The nanobody in this example covers two loops, and the helical residues next to them, on a DUF4259 domain-containing protein from Corynebacterium. The surface mixes nonpolar side chains, exposed backbone and a few charges. All structures here are predicted, and every verdict on binding is computed from them rather than measured.

Target sequence: MSNWDEFIFSEEDNADFLDELADLDGPDIAGALVDAVNVALREEQSGSVDYSVGLCAATVAAIWCGAPFSTATVADDHPFIRAHIGECPANLQEVALQLMDGEMERREDEEDLEAEGLETFVEALS

Starting nanobody: QVQLVESGGGLVQAGGTLKLSCAASGSISDALFMAWYRQAPGKQRELVASINLDGRTNYADSVKGRFTISKDNAENTLYLRMNSLKPEDTAVYYCKALPEESDEFEQYWGQGTQVTVSS

Co-folded model of the target and the binder:
């Protein structure tokens, strides 16, 4: 059983998403994260790529809010993850929390046990 | 493993000043994130101030201009200087550290120190 961040960052579409952010500056990265989270909030199917990418974006936001994480190599490959720790914009934090709370509820309702530790990221966003 | 111990809390009159200390049992020089949080009775714990590895700081709007976070890597100590204290600053103050370890970034919390601001 993988930790939440290992689980969510290992998805190929999520790795591609993080790669696309590499050349943006901080405000543009934050904007792209907000957009991805909002797309996921409108998504009807939790198995969709857009939902997964939104969760990936929300996980980066939680790390920026000081969440502990176990994926040092991902944070090294995508330097913006480390660079803005402590600097999560309030609007991003708000929508990321909304999405992650919804994922917590979905996992409880559907008894989804695929990864552990999601609650720690939700706590950092709260 | 890092242990964090807060001190410096107490009772102070409104308008007063306190300096909180958070002594770490290990090096904090490579911590990605260190912060002060506070929790008043019946409320959620909230971020008060943070300092990242590069020394950049952030503050909650409610304390900006009144509180100053700093760290001393040689003493392995995080500080919070609190000026112009208000009764609404009354809370237990907690220190948090996210030190870098080779494979993962564990979070560590102190036990808390009580700050009480009388009107």
């Amino acid at each position: 059983m993988s930790n939440w961040d290992e689980f969510i960052f290992s998805e190929e579409d999520n790795a591609d998403f993080l790669d696309e952010l590499a050349d943006l500056d901080g405000p543009d990265i934050a904007g792209a994260l907000v957009d991805a989270v909002n797309v996921a909030l409108r998504e009807e199917q939790s198995g969709s790529v857009d939902y997964s990418v939104g969760l990936c974006a929300a996980t980066v936001a939680a790390i920026w809010c000081g969440a502990p994480f176990s994926t040092a190599t991902v944070a090294d490959d995508h330097p913006f993850i480390r660079a803005h720790i402590g600097e999560c914009p309030a609007n991003l934090q708000e929508v990321a929390l909304q999405l992650m709370d919804g994922e917590m509820e979905r996992r409880e309702d559907e008894e989804d046990l695929e990864a552990e530790g999601l609650e720690t990221f939700v706590e950092a966003l709260s | 493993q890092v242990q964090l111990v807060e001190s410096g809390g107490g009772l102070v009159q409104a308008g007063g000043t306190l300096k909180l200390s958070c002594a770490a049992s290990g090096s904090i020089s490579d911590a990605l994130f260190m912060a002060w949080y506070r929790q008043a009775p019946g409320k959620q714990r909230e971020l008060v101030a943070s300092i990242n590895l590069d020394g950049r700081t952030n503050y909650a709007d409610s304390v900006k201009g009144r509180f100053t976070i700093s760290k001393d890597n040689a003493e392995n100590t995080l500080y919070l200087r609190m000026n112009s204290l208000k009764p609404e600053d009354t809370a237990v103050y907690y220190c948090k550290a996210l030190p870098e370890e080779s494979d993962e970034f564990e979070q560590y919390w102190g036990q808390g120190t009580q700050v009480t601001v009388s009107s």

Residues are numbered sequentially along each chain, not by an antibody scheme. The binder's CDR1 lies against target Gly66, Phe69, Ile85 and Gly86, its CDR2 meets Ala83, Gly86 and Glu87, and its CDR3 runs along the Gly66–Ala72 stretch and reaches Arg82. Each round makes one mutation in the parent sequence, the best design so far.

The first round examines Q107E, which greatly diminishes predicted binding. In the parent, Gln107 of CDR3 rests against target Pro68, whereas the variant has no reliable pose. Glutamate has nearly the same shape, so adding a negative charge near an acidic target may be the difficulty.

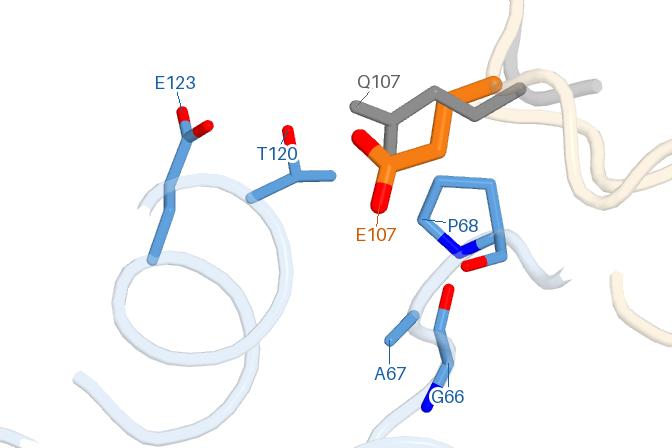
Q107E overlaid on the parent's pose near target Pro68 and Glu123, with the old side chain gray, the new one orange and target residues blue. These views use one predicted model apiece and draw its polar contacts as dashes; the text follows the consensus of the predictions, so the two can differ.

The F33H variant is predicted to bind much less strongly than the parent. Phe33 of CDR1 covers target Gly66, Ile85 and Gly86, but with histidine the complex cannot be modelled with confidence. Glycines leave the backbone open to a broad nonpolar ring, and a smaller, polar ring probably covers it poorly.

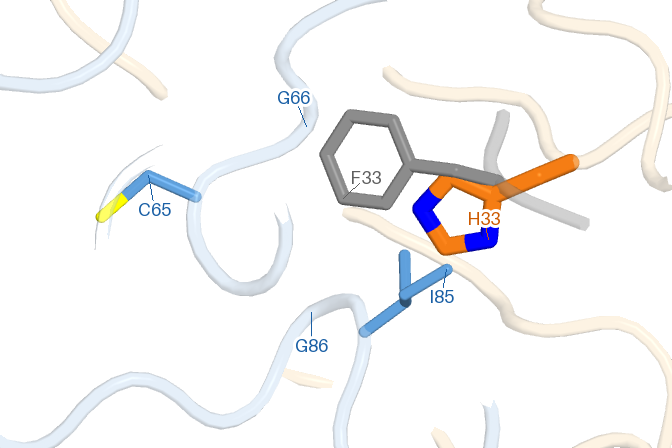
F33H overlaid on the parent's pose beside target Gly66, Ile85 and Gly86.

After L98M, modelled binding moves sharply downward. Leu98 of CDR3 packs against target Pro68, and the variant's placement is uncertain. Methionine is also hydrophobic, which suggests that leucine's compact, branched shape matters.

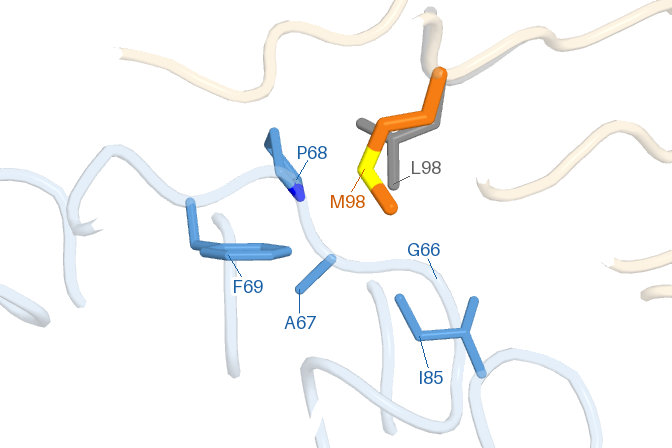
L98M beside target Ala67, Pro68 and Phe69.

Next comes Q107L, and predicted binding is much reduced by it. The glutamine's contact with target Pro68 gives way to an uncertain pose. Since leucine is neutral, added charge cannot be the whole explanation at this position, and the amide itself may be needed.

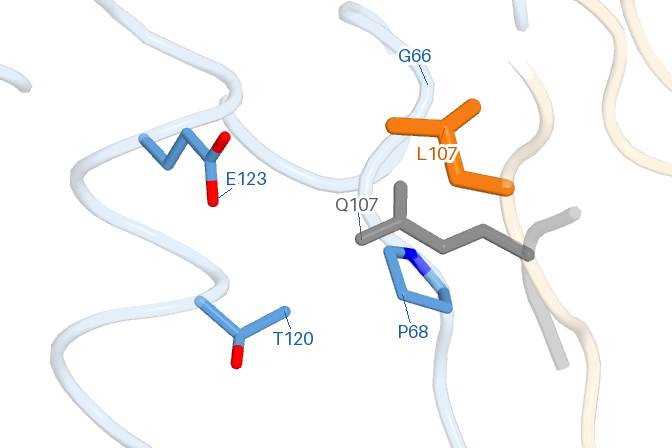
Q107L near target Pro68, Thr120 and Glu123.

With K96L, the binder is expected to bind far more weakly than the parent. Lys96, at the base of CDR3, donates a hydrogen bond to the backbone of target Gly66. Leucine's side chain has no donor, a likely reason that no dependable pose emerges.

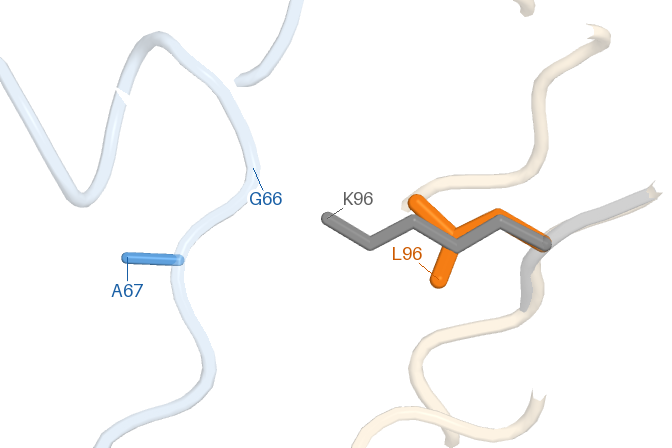
K96L overlaid on the parent's pose beside target Gly66 and Ala67.

Per the model, E104Y shifts binding downward. Glu104 of CDR3 lies against target Ser70, while the tyrosine variant cannot be placed reliably. A bulky ring may fit this polar spot badly, though the contacts do not settle the cause.

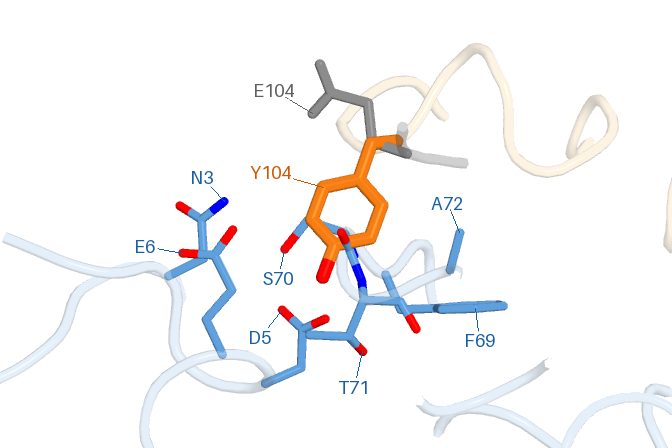
E104Y overlaid on the parent's pose near target Glu6, Ser70 and Thr71.

The mutation F105P diminishes predicted binding. Phe105 of CDR3 packs against target Phe69, Ala72 and Arg82 and forms a backbone-to-backbone hydrogen bond with Phe69. Proline, which lacks both an aromatic ring and a backbone NH, loses that bond and sits against Pro68, Phe69 and Ser70.

Elsewhere, binder Leu98 gains contact with target Gly66 and Ala67, and binder Glu101 with Phe69. These gains apparently cannot offset the losses, which also include binder Leu32's packing on Ile85 and binder Glu100's salt bridge to Arg82.

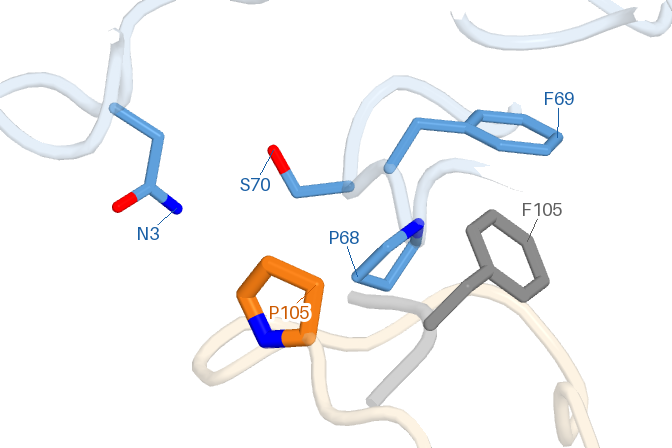
F105P beside target Pro68, Phe69 and Ser70, with the parent laid onto the variant's pose.

The Q107K variant is computed to bind much less strongly than the parent. Where glutamine lies on target Pro68, lysine yields no trustworthy arrangement. A positive charge thus seems no more acceptable than a negative one.

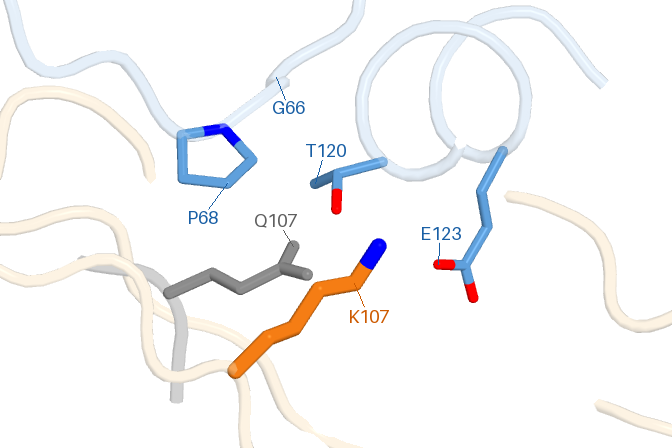
Q107K overlaid on the parent's pose near target Pro68 and Glu123.

After F105Y, modelled binding moves upward. Tyrosine keeps phenylalanine's packing on target Phe69, Ala72 and Arg82, along with the backbone bond to Phe69, and adds a hydrogen bond to Arg82. Its hydroxyl plausibly supplies a polar partner for the arginine without disturbing the ring's fit. This variant becomes the parent sequence.

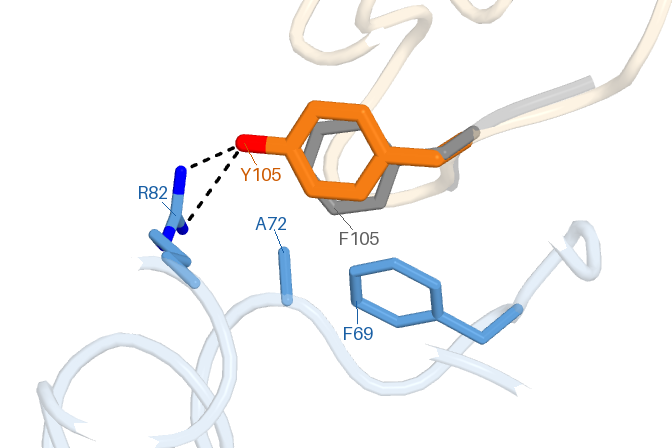
F105Y among target Phe69, Ala72 and Arg82.

When E106P is examined, predicted binding is greatly enhanced. Glu106 of CDR3 only grazes target Pro68, and proline only brushes Pro68 and Phe69, so direct contacts explain little. Proline may hold the loop in a suitable shape, and removing a negative charge may also help. The parent now carries F105Y+E106P.

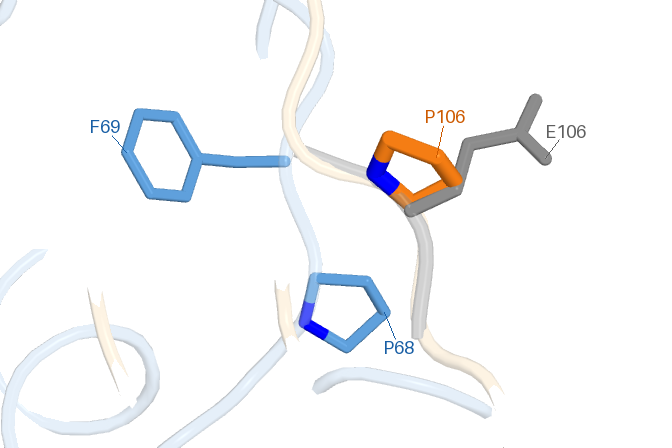
E106P beside target Pro68 and Phe69.

With F33E, binding is expected to be far weaker than in the parent. Phe33 at this stage packs against target Gly66 and Ile85, and the glutamate variant has no credible pose. Burying a carboxylate on this uncharged patch is probably costly.

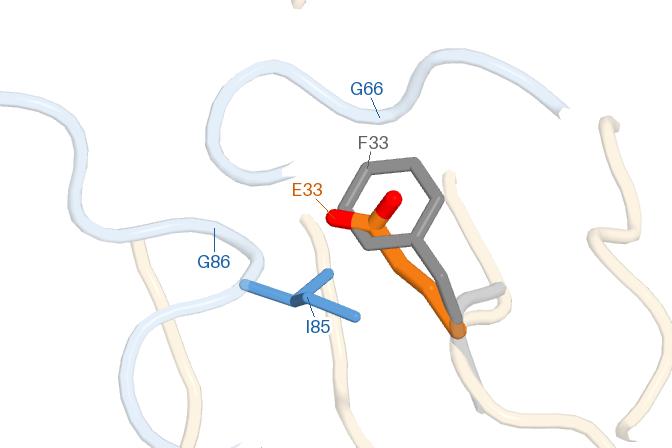
F33E overlaid on the parent's pose beside target Gly66, Ile85 and Gly86.

Per the model, F33V sends binding steeply downward. Valine still touches target Ile85 but loses phenylalanine's contact with Gly66, and binder Tyr105 no longer packs on target Arg82. Together with the histidine and glutamate results, this suggests that position 33 needs both size and nonpolar character.

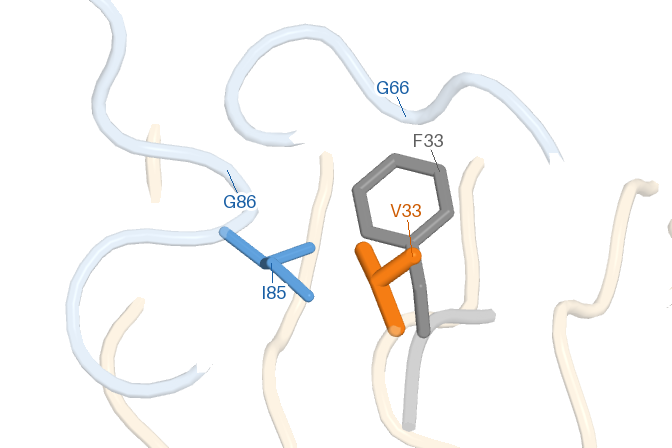
F33V beside target Gly66, Ile85 and Gly86.

The mutation Q107N greatly diminishes predicted binding. Asparagine keeps the amide but is one methylene shorter, and the pose in which glutamine meets target Pro68 is no longer well defined. Reach therefore appears to count as well as chemistry.

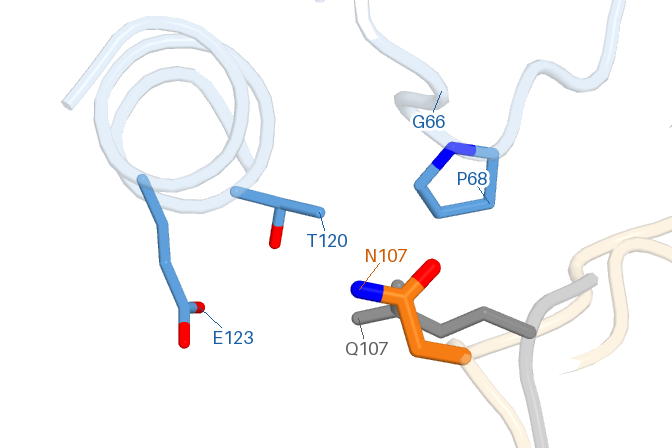
Q107N near target Pro68 and Thr120.

The L32M variant is predicted to bind much less strongly than the parent. Leu32 of CDR1 nestles against target Phe69, Arg82 and Ile85, but methionine leaves the docking uncertain. Its longer, more flexible chain may be hard to accommodate there.

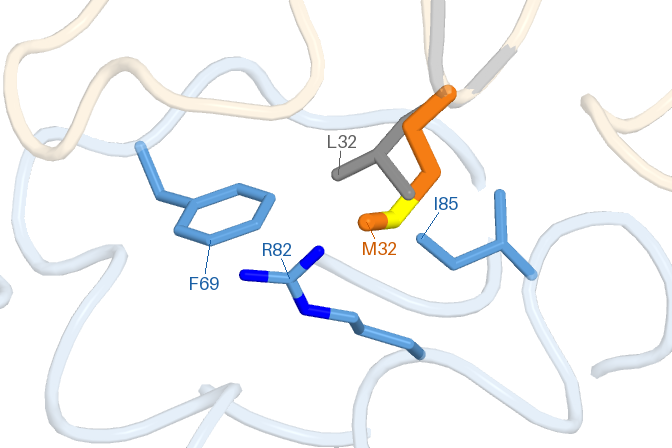
L32M overlaid on the parent's pose among target Phe69, Arg82 and Ile85.

After L32V, modelled binding moves upward. Valine gives up leucine's contact with target Phe69 while keeping those with Arg82 and Ile85, so the gain does not come from touching more residues. A short, branched side chain may simply fit more comfortably, consistent with the methionine result. The parent becomes L32V+F105Y+E106P.

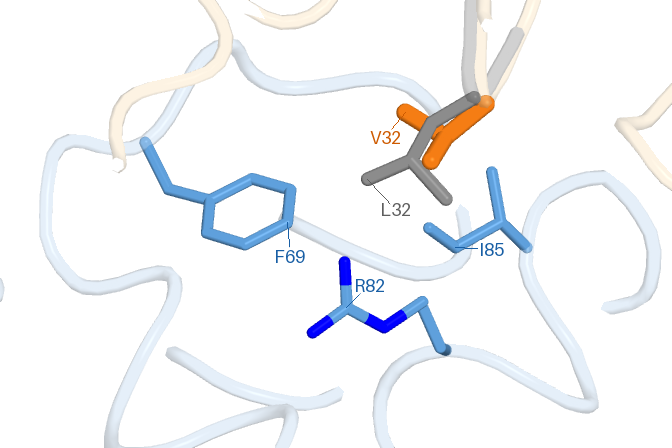
L32V among target Phe69, Arg82 and Ile85.

Here D103G is examined, and predicted binding is essentially unaffected. Asp103 of CDR3 hydrogen-bonds to target Ala72 through the two backbones, and glycine does the same, which probably explains the tolerance. Binder Asn52 does lose its bond to the backbone of target Ile85, and binder Tyr105 its packing on Arg82. The parent keeps aspartate.

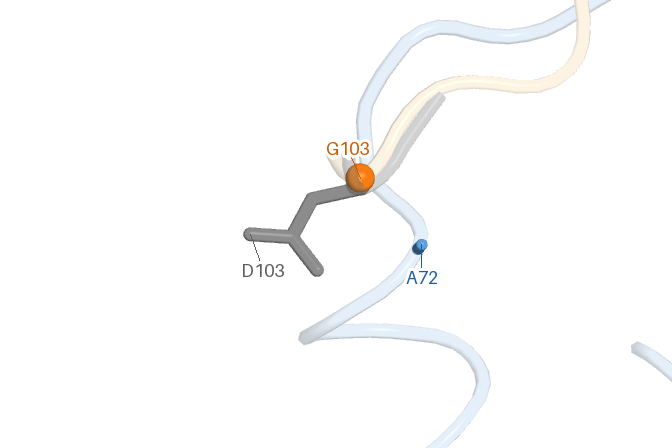
D103G beside target Ala72.

Made in the current parent, Q107N is again expected to bind far more weakly. Glutamine still lies against target Pro68, and asparagine again leaves the pose unresolved. The change at position 32 evidently does not relax this preference.

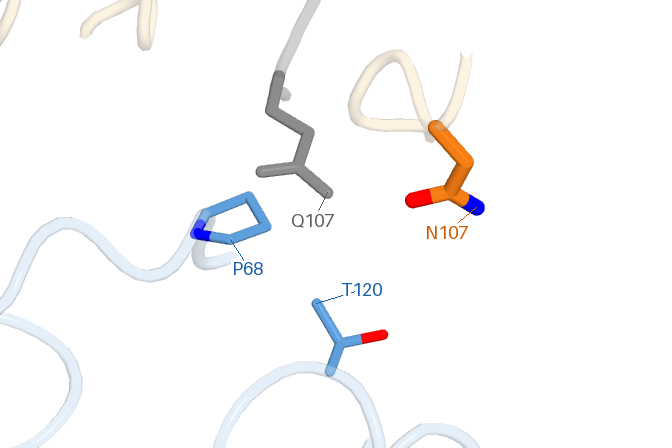
Q107N overlaid on the parent's pose near target Pro68 and Thr120.

When K96L is made in this parent, modelled binding moves sharply downward. Leucine cannot reproduce lysine's hydrogen bond to the backbone of target Gly66, and once more no reliable complex results. That bond seems to matter even with three mutations in place.

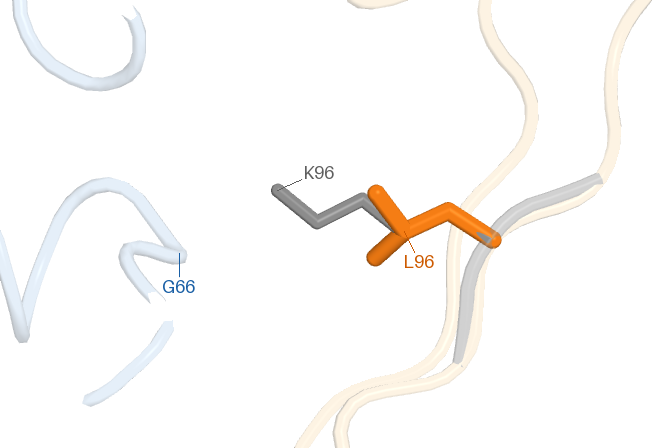
K96L overlaid on the parent's pose beside target Gly66.

The best design overall is L32V+F105Y+E106P, which has a confidently modelled interface and is predicted to bind far better than the starting nanobody.

Final nanobody: QVQLVESGGGLVQAGGTLKLSCAASGSISDAVFMAWYRQAPGKQRELVASINLDGRTNYADSVKGRFTISKDNAENTLYLRMNSLKPEDTAVYYCKALPEESDEYPQYWGQGTQVTVSS

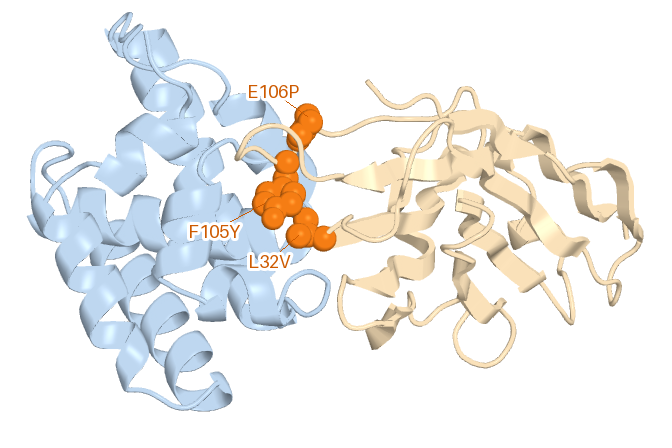
The whole final complex, with the target pale blue, the binder pale orange and the side chains that differ from the start shown as orange spheres.

For this target, the predictions favor close-fitting nonpolar side chains combined with hydrogen bonds to exposed backbone. In CDR1, that means a small, branched residue at position 32 against target Arg82 and Ile85, and phenylalanine at 33 over target Gly66, Ile85 and Gly86. In CDR3, they favor Lys96 bonding to target Gly66, Leu98 and Gln107 on target Pro68, and a tyrosine at 105 that both packs against and hydrogen-bonds to target Arg82. Proline is preferred to glutamate at 106, while position 103 contributes its backbone and tolerates glycine.

In CDR2, Asn52, Arg56 and Asn58 bond to the backbones of target Ile85, Ala83 and Gly86, respectively, and Arg56 forms a salt bridge with target Glu87, although none of the three is tested by mutation. Binder Glu104 sits near the like charge of target Glu6, yet is still favored over tyrosine.

The predictions argue against methionine at binder positions 32 or 98, smaller or polar residues at 33, loss of the donor at 96, proline at 105, and charged, purely hydrophobic or shorter replacements for Gln107.